Designing a minibinder against a putative pterin-4-alpha-carbinolamine dehydratase

A methionine projects from a helix of our target, a putative pterin-4-alpha-carbinolamine dehydratase, offering a flexible, oily surface near the edge of a strand. Our 85-residue minibinder lays its first helix against that helix and pairs its first strand with that edge. All structures and binding outcomes here come from computation, not measurement.

Target sequence: MDFTSKHCVPCEGGIDPYKLTQAQEYLKAVEGWEILEGDTLKLQRKFEFKDFKEAMGFVNKVADLANSEDHHPNINIHSYKKVNITLYTHAIGGLSENDYIMAAKINQLV

Starting binder: QSIFSVVKKILSALAESDGPESLNLNYPDKDKDNRPVARLDIRRGGKIYRILIWRDDDNIKVRIRVSDEDSDESREFEFTIPLSQ

Each round makes one or more swaps in the parent, the best binder so far.

1. Does K32G increase predicted binding, decrease it or leave it unchanged? Prediction: binding increases, and the swap is kept. Neither lysine nor glycine at this binder loop position holds a steady contact with the target, so the contacts do not explain the gain. Glycine may let the loop turn more easily.

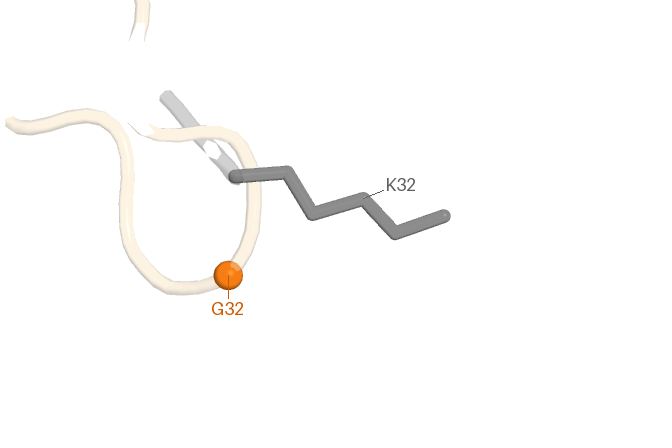
K32G has no target residue near enough to draw; close-ups show old side chains in gray, new ones in orange and target residues in blue. The close-ups each come from a single predicted structure, whose polar contacts are dashed; only those that persist from model to model count as bonds in the text.

2. True or false: would F4H/K8Y/G19V boost predicted affinity? Prediction: false; it falls sharply, and the parent stays. In the binder's helix, His4 adds a hydrogen bond to target His72, while loop residue Val19 settles against target Phe52 and Tyr80. But Tyr8 gives up lysine's salt bridge to target Asp64 and its contact with Ala63. Binder Leu14 also leaves target Met56, and the backbone at binder Leu11 and Ser12 stops bonding to target Asn60. A poorly seated helix may outweigh the gains, though we cannot blame any one swap.

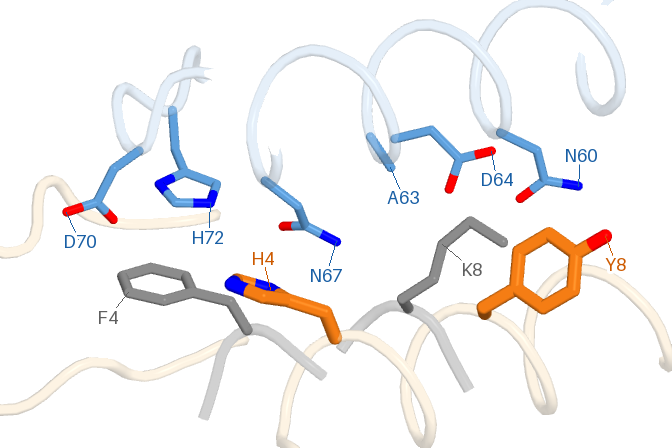
K8Y and F4H, with target residues including Asn60, Asp64 and His72.

3. Is it correct to say that K8R outperforms the parent? Prediction: no; binding is on par, so lysine stays. Arginine preserves the helix's salt bridge to target Asp64 and hydrogen-bonds to Asn60, while the contact with target Ala63 and the backbone bonds from binder Leu11 and Ser12 disappear. A long, positive side chain seems to serve either way.

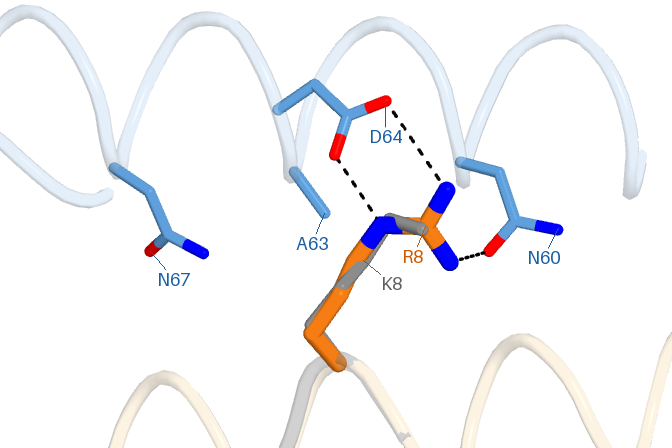
K8R beside target Asn60, Ala63, Asp64 and Asn67.

4. Rank F4E/K8R/S12A against the parent: which should bind more strongly? Prediction: the parent, by far, and we keep it. Its helix residues Phe4, Lys8 and Ser12 meet target His72, Asp64 and Asn60, respectively. The variant cannot be placed reliably, leaving no new contacts to read. Since K8R alone is tolerated, suspicion falls on the other swaps or the combination.

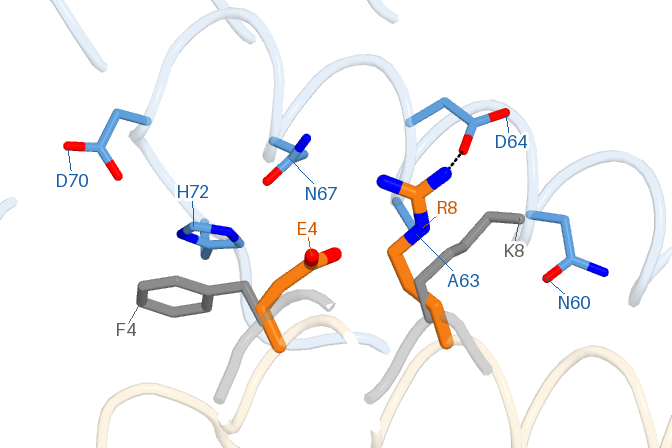
K8R and F4E, with target residues including Asp64, Asp70 and His72.

5. How would you classify binding after F4P/N26E/Y27W: increased, decreased or unchanged? Prediction: increased, and all three swaps carry forward. Early in the binder's helix, Pro4 rests on target His72 as phenylalanine does. On the strand, Glu26 still touches target Asn74 but loses the hydrogen bond. In the loop, Trp27 retains tyrosine's contacts with target His72 and Asn74, drops a backbone bond to His90, and bonds to the backbone of Pro73. Binder Asp29 gains packing on target His90, while binder Asn24 loses packing on target Asn76. Tryptophan's ring NH suits a backbone carbonyl and may help, but its contribution is not isolated.

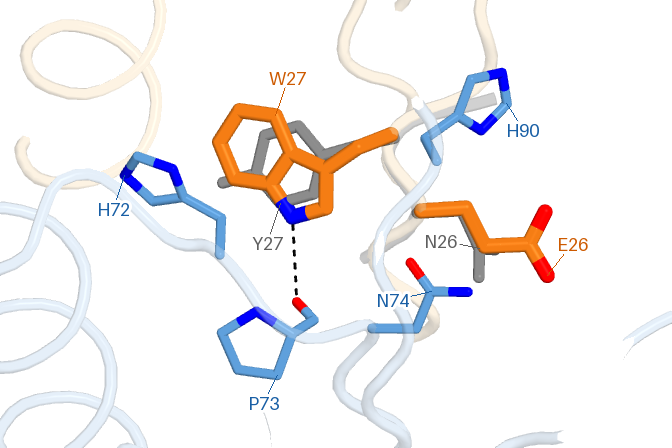
Y27W and N26E near target His72, Pro73, Asn74 and His90.

6. True or false: would K8R raise this new parent's modelled affinity? Prediction: false; it stays level, and the swap is dropped. Arginine again keeps the salt bridge to target Asp64. Its hydrogen bond to target Asn60 may offset the helix's lost backbone bonds there and binder Leu11's lost contact with target Val59.

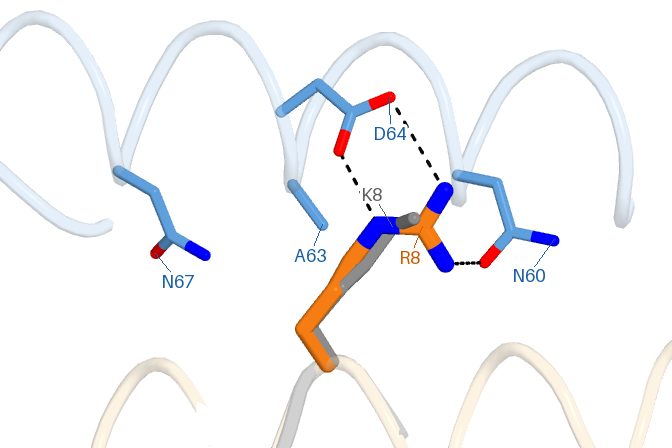
K8R with target Asn60, Ala63, Asp64 and Asn67.

7. Can we say that L23F/W27F/S84D outperforms the parent? Prediction: no; it binds far more weakly and is set aside. On the binder's strand, Phe23 keeps leucine's hold on target Ile77 and also reaches Met56, Ile75 and Asn76. Yet binder Leu14 loses Met56, and the helix loses its backbone bonds to target Asn60, so perhaps the ring crowds the helix. Binder Phe27 lacks the NH that bonds to target Pro73, and loop position 84 makes no lasting contact either way. These effects cannot be separated.

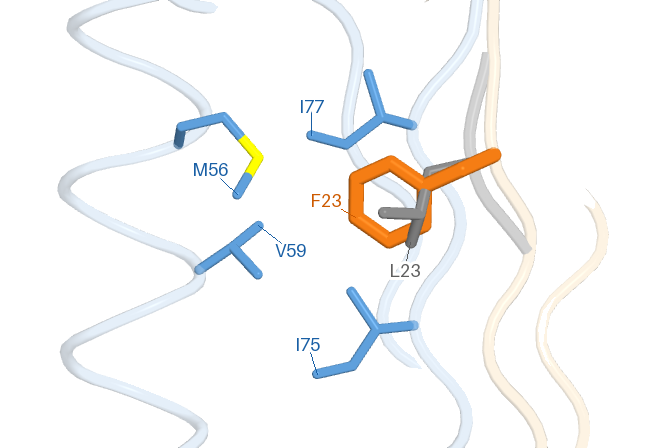
L23F among target Met56, Val59, Ile75 and Ile77.

8. Which ranks higher for binding, N24V or the parent? Prediction: the parent binds more strongly and stays. Binder Asn24 hydrogen-bonds across the paired strands to target Asn76, whereas nonpolar valine only grazes Ile75 and Asn76. The backbone bond between binder Glu21 and target Ser79 also goes. Valine generally suits strands, but a polar partner appears to matter more here.

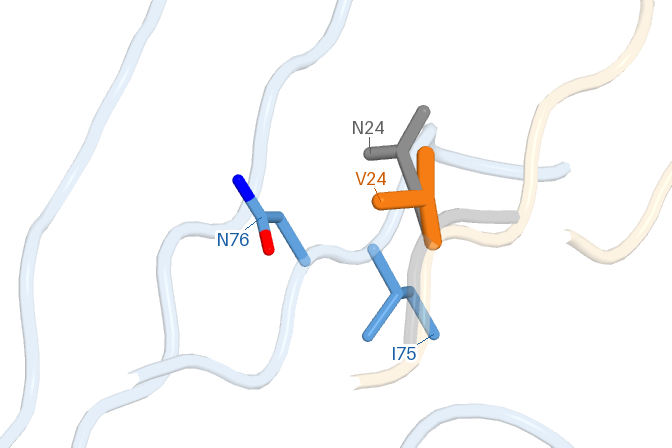
N24V opposite target Ile75 and Asn76.

9. Does L11I raise, lower or preserve predicted binding? Prediction: it lowers it greatly, so leucine stays. From the binder's helix, Leu11 nestles against target Met56 and Val59. Isoleucine touches Val59 and Asn60 but misses Met56, and the hydrogen bonds around target Asn60 rearrange. The two side chains are equal in size, so branching next to the backbone probably spoils the fit.

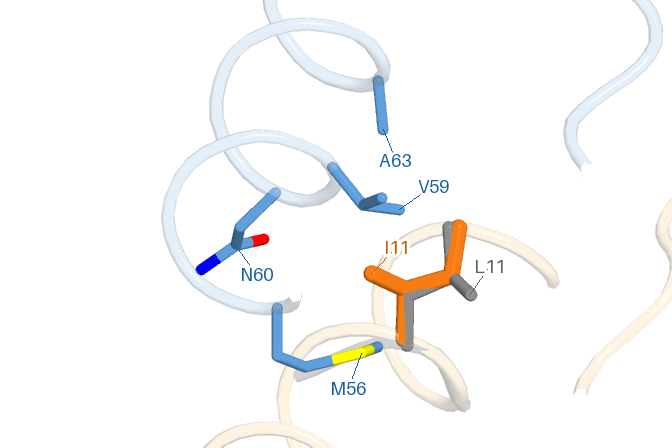
L11I facing target Met56, Val59, Asn60 and Ala63.

10. True or false: would P20V boost computed affinity? Prediction: true; it goes up, giving us a new parent. Both residues lean on target Phe52 from a binder loop, and neighbouring Glu21 loses its packing against target Tyr80. The contacts offer no clear reason, though valine may ease the backbone's entry into the strand.

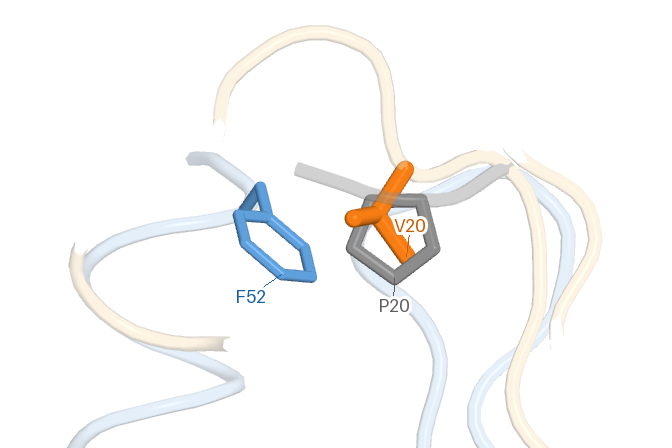
P20V next to target Phe52.

11. Is it fair to say that K8Q/E26N/W27L outperforms the parent? Prediction: no; it falls far short and is discarded. No dependable bound arrangement emerges, so we can only infer why. Neutral glutamine cannot reproduce the helix's salt bridge to target Asp64, and leucine cannot supply tryptophan's bond to target Pro73. Binder position 26, beside target Asn74, simply regains its starting residue.

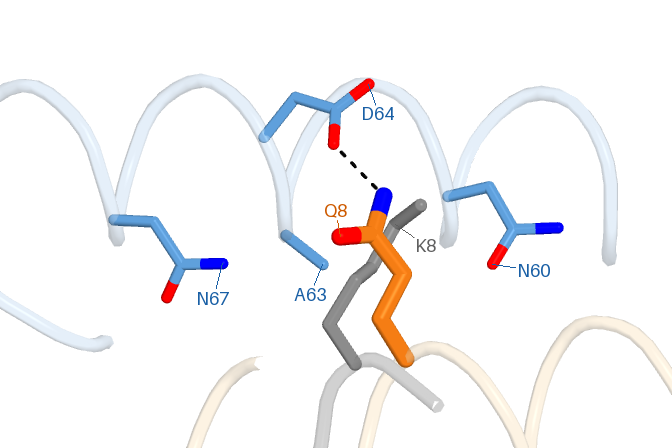
K8Q near target Asn60, Ala63, Asp64 and Asn67.

12. Rank S22F/E26S/W27L against the parent: which is expected to bind better? Prediction: the parent, by a wide margin, so it stands. Its strand residue Ser22 only brushes target Ile77 and His78, while Glu26 and Trp27 cover the target from His72 to Asn74. The variant's placement is again uncertain. Sharing W27L with the previous round suggests that the loop's aromatic ring matters, but other swaps accompany it both times.

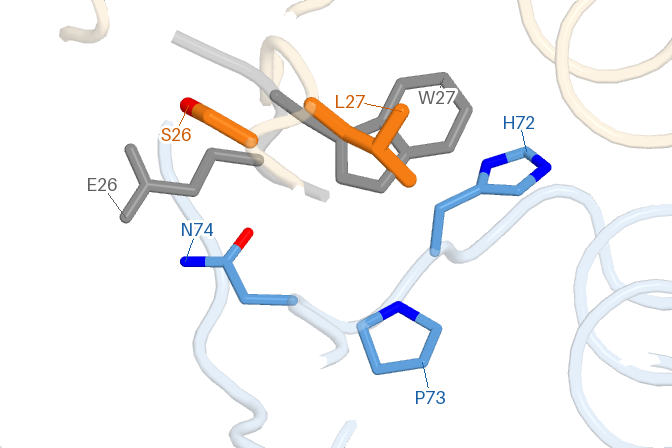
W27L and E26S, with the variant laid onto the parent's pose, near target His72, Pro73 and Asn74.

13. With Val20 now in the binder, does K8R increase binding, decrease it or leave it unchanged? Prediction: unchanged, and lysine remains. The salt bridge to target Asp64 persists, and arginine bonds to target Asn60. That may balance the loss of binder Pro4's backbone bond to target Asn67 and binder Leu11's contacts with target Val59 and Asn60.

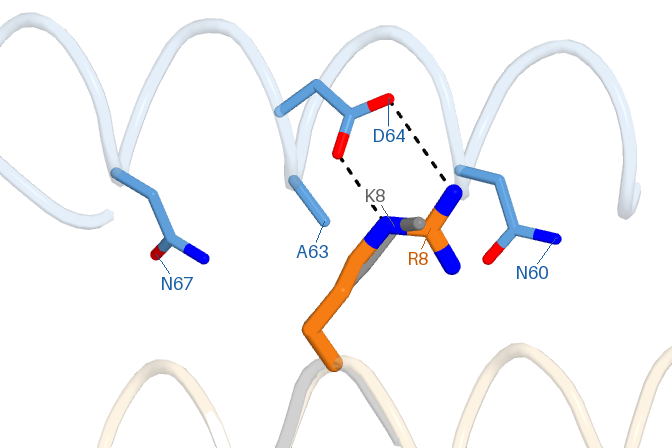
K8R alongside target Asn60, Ala63, Asp64 and Asn67.

14. True or false: would D29Y improve predicted affinity? Prediction: false; it holds level, and we keep the parent. Binder Asp29 touches and hydrogen-bonds to target His90, whereas tyrosine finds no stable partner. The backbone of binder Pro28 picks up a bond to His90, so the loop may compensate.

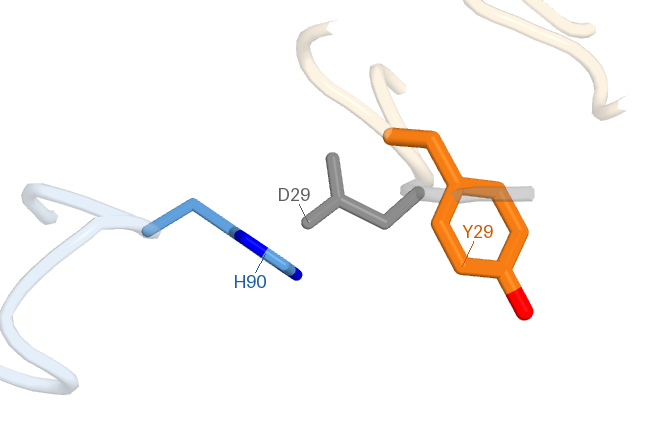
D29Y with target His90.

15. Would you say that L11Y outperforms the parent? Prediction: no; it binds much more weakly and is not kept. Tyrosine touches target Met56 and bonds to Asn60 but loses Val59. Along the binder's helix, Ala15 gains target Phe52, while Pro4, Lys8 and Ser12 lose contacts with target Asn67, Ala63 and Asn60, respectively. As with isoleucine, the shape seems unable to fit Met56 and Val59 together.

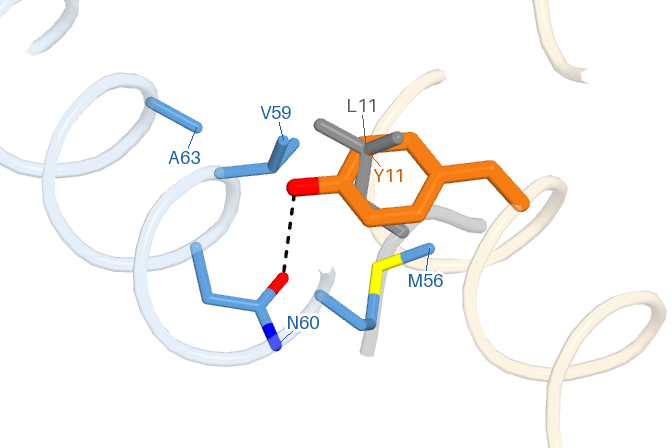
L11Y facing target Met56, Val59, Asn60 and Ala63.

16. Which should bind more strongly, N34R or the parent? Prediction: neither; they look equivalent, and the parent stays. This binder loop position has no steady target partner before or after. Binder Trp27 gains a backbone bond to target His90, without evident benefit.

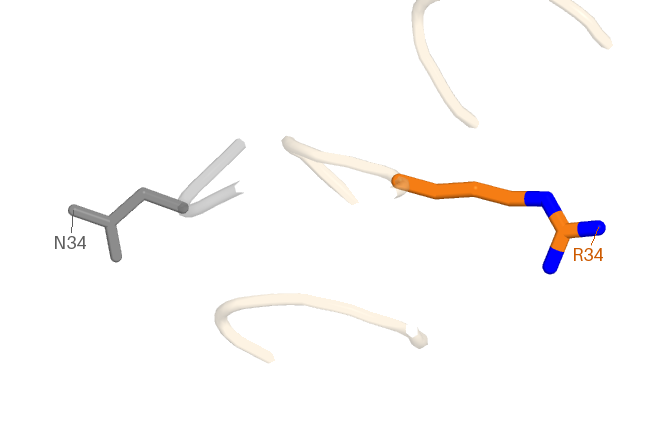
N34R, with the old binder laid onto the new pose and no target residue near enough to draw.

The best design is the parent from round 10. It carries F4P/P20V/N26E/Y27W/K32G and is predicted to bind far better than the start, with a confidently modelled interface.

Final binder: QSIPSVVKKILSALAESDGVESLNLEWPDKDGDNRPVARLDIRRGGKIYRILIWRDDDNIKVRIRVSDEDSDESREFEFTIPLSQ

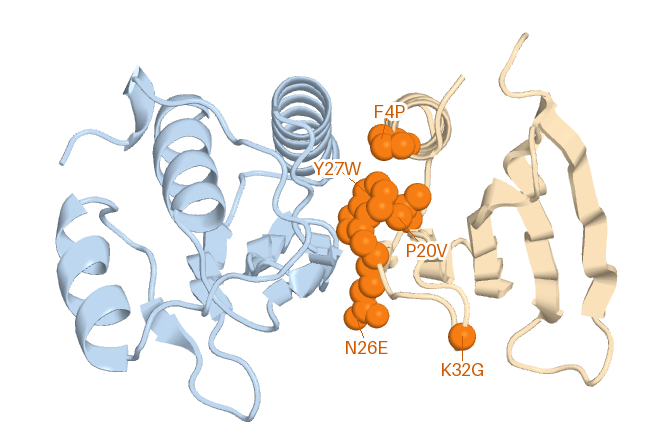
The final complex, with the target pale blue, the binder pale orange and side chains that differ from the start as orange spheres.

So what does this target want? On the binder's helix, the predictions favor leucine at 11, spanning target Met56 and Val59, with binder Leu14 and Ala15 also covering the methionine. Position 8 suits lysine or arginine opposite target Asp64. On the strand, binder Leu23 and Leu25 pair with and pack against target Ile77 and Ile75, and position 24 favors asparagine's hydrogen bond to target Asn76.

In the loops, the predictions favor valine at 20 against target Phe52 and glycine at 32, away from the interface. Tryptophan at 27 and the helix's proline at 4 both meet target His72, though their support comes only from combined swaps. Binder positions 29 and 34 tolerate the changes tried. The predictions argue against isoleucine or tyrosine at 11 and valine at 24 and, less certainly, against removing the charge at 8, enlarging 23 or replacing the tryptophan at 27.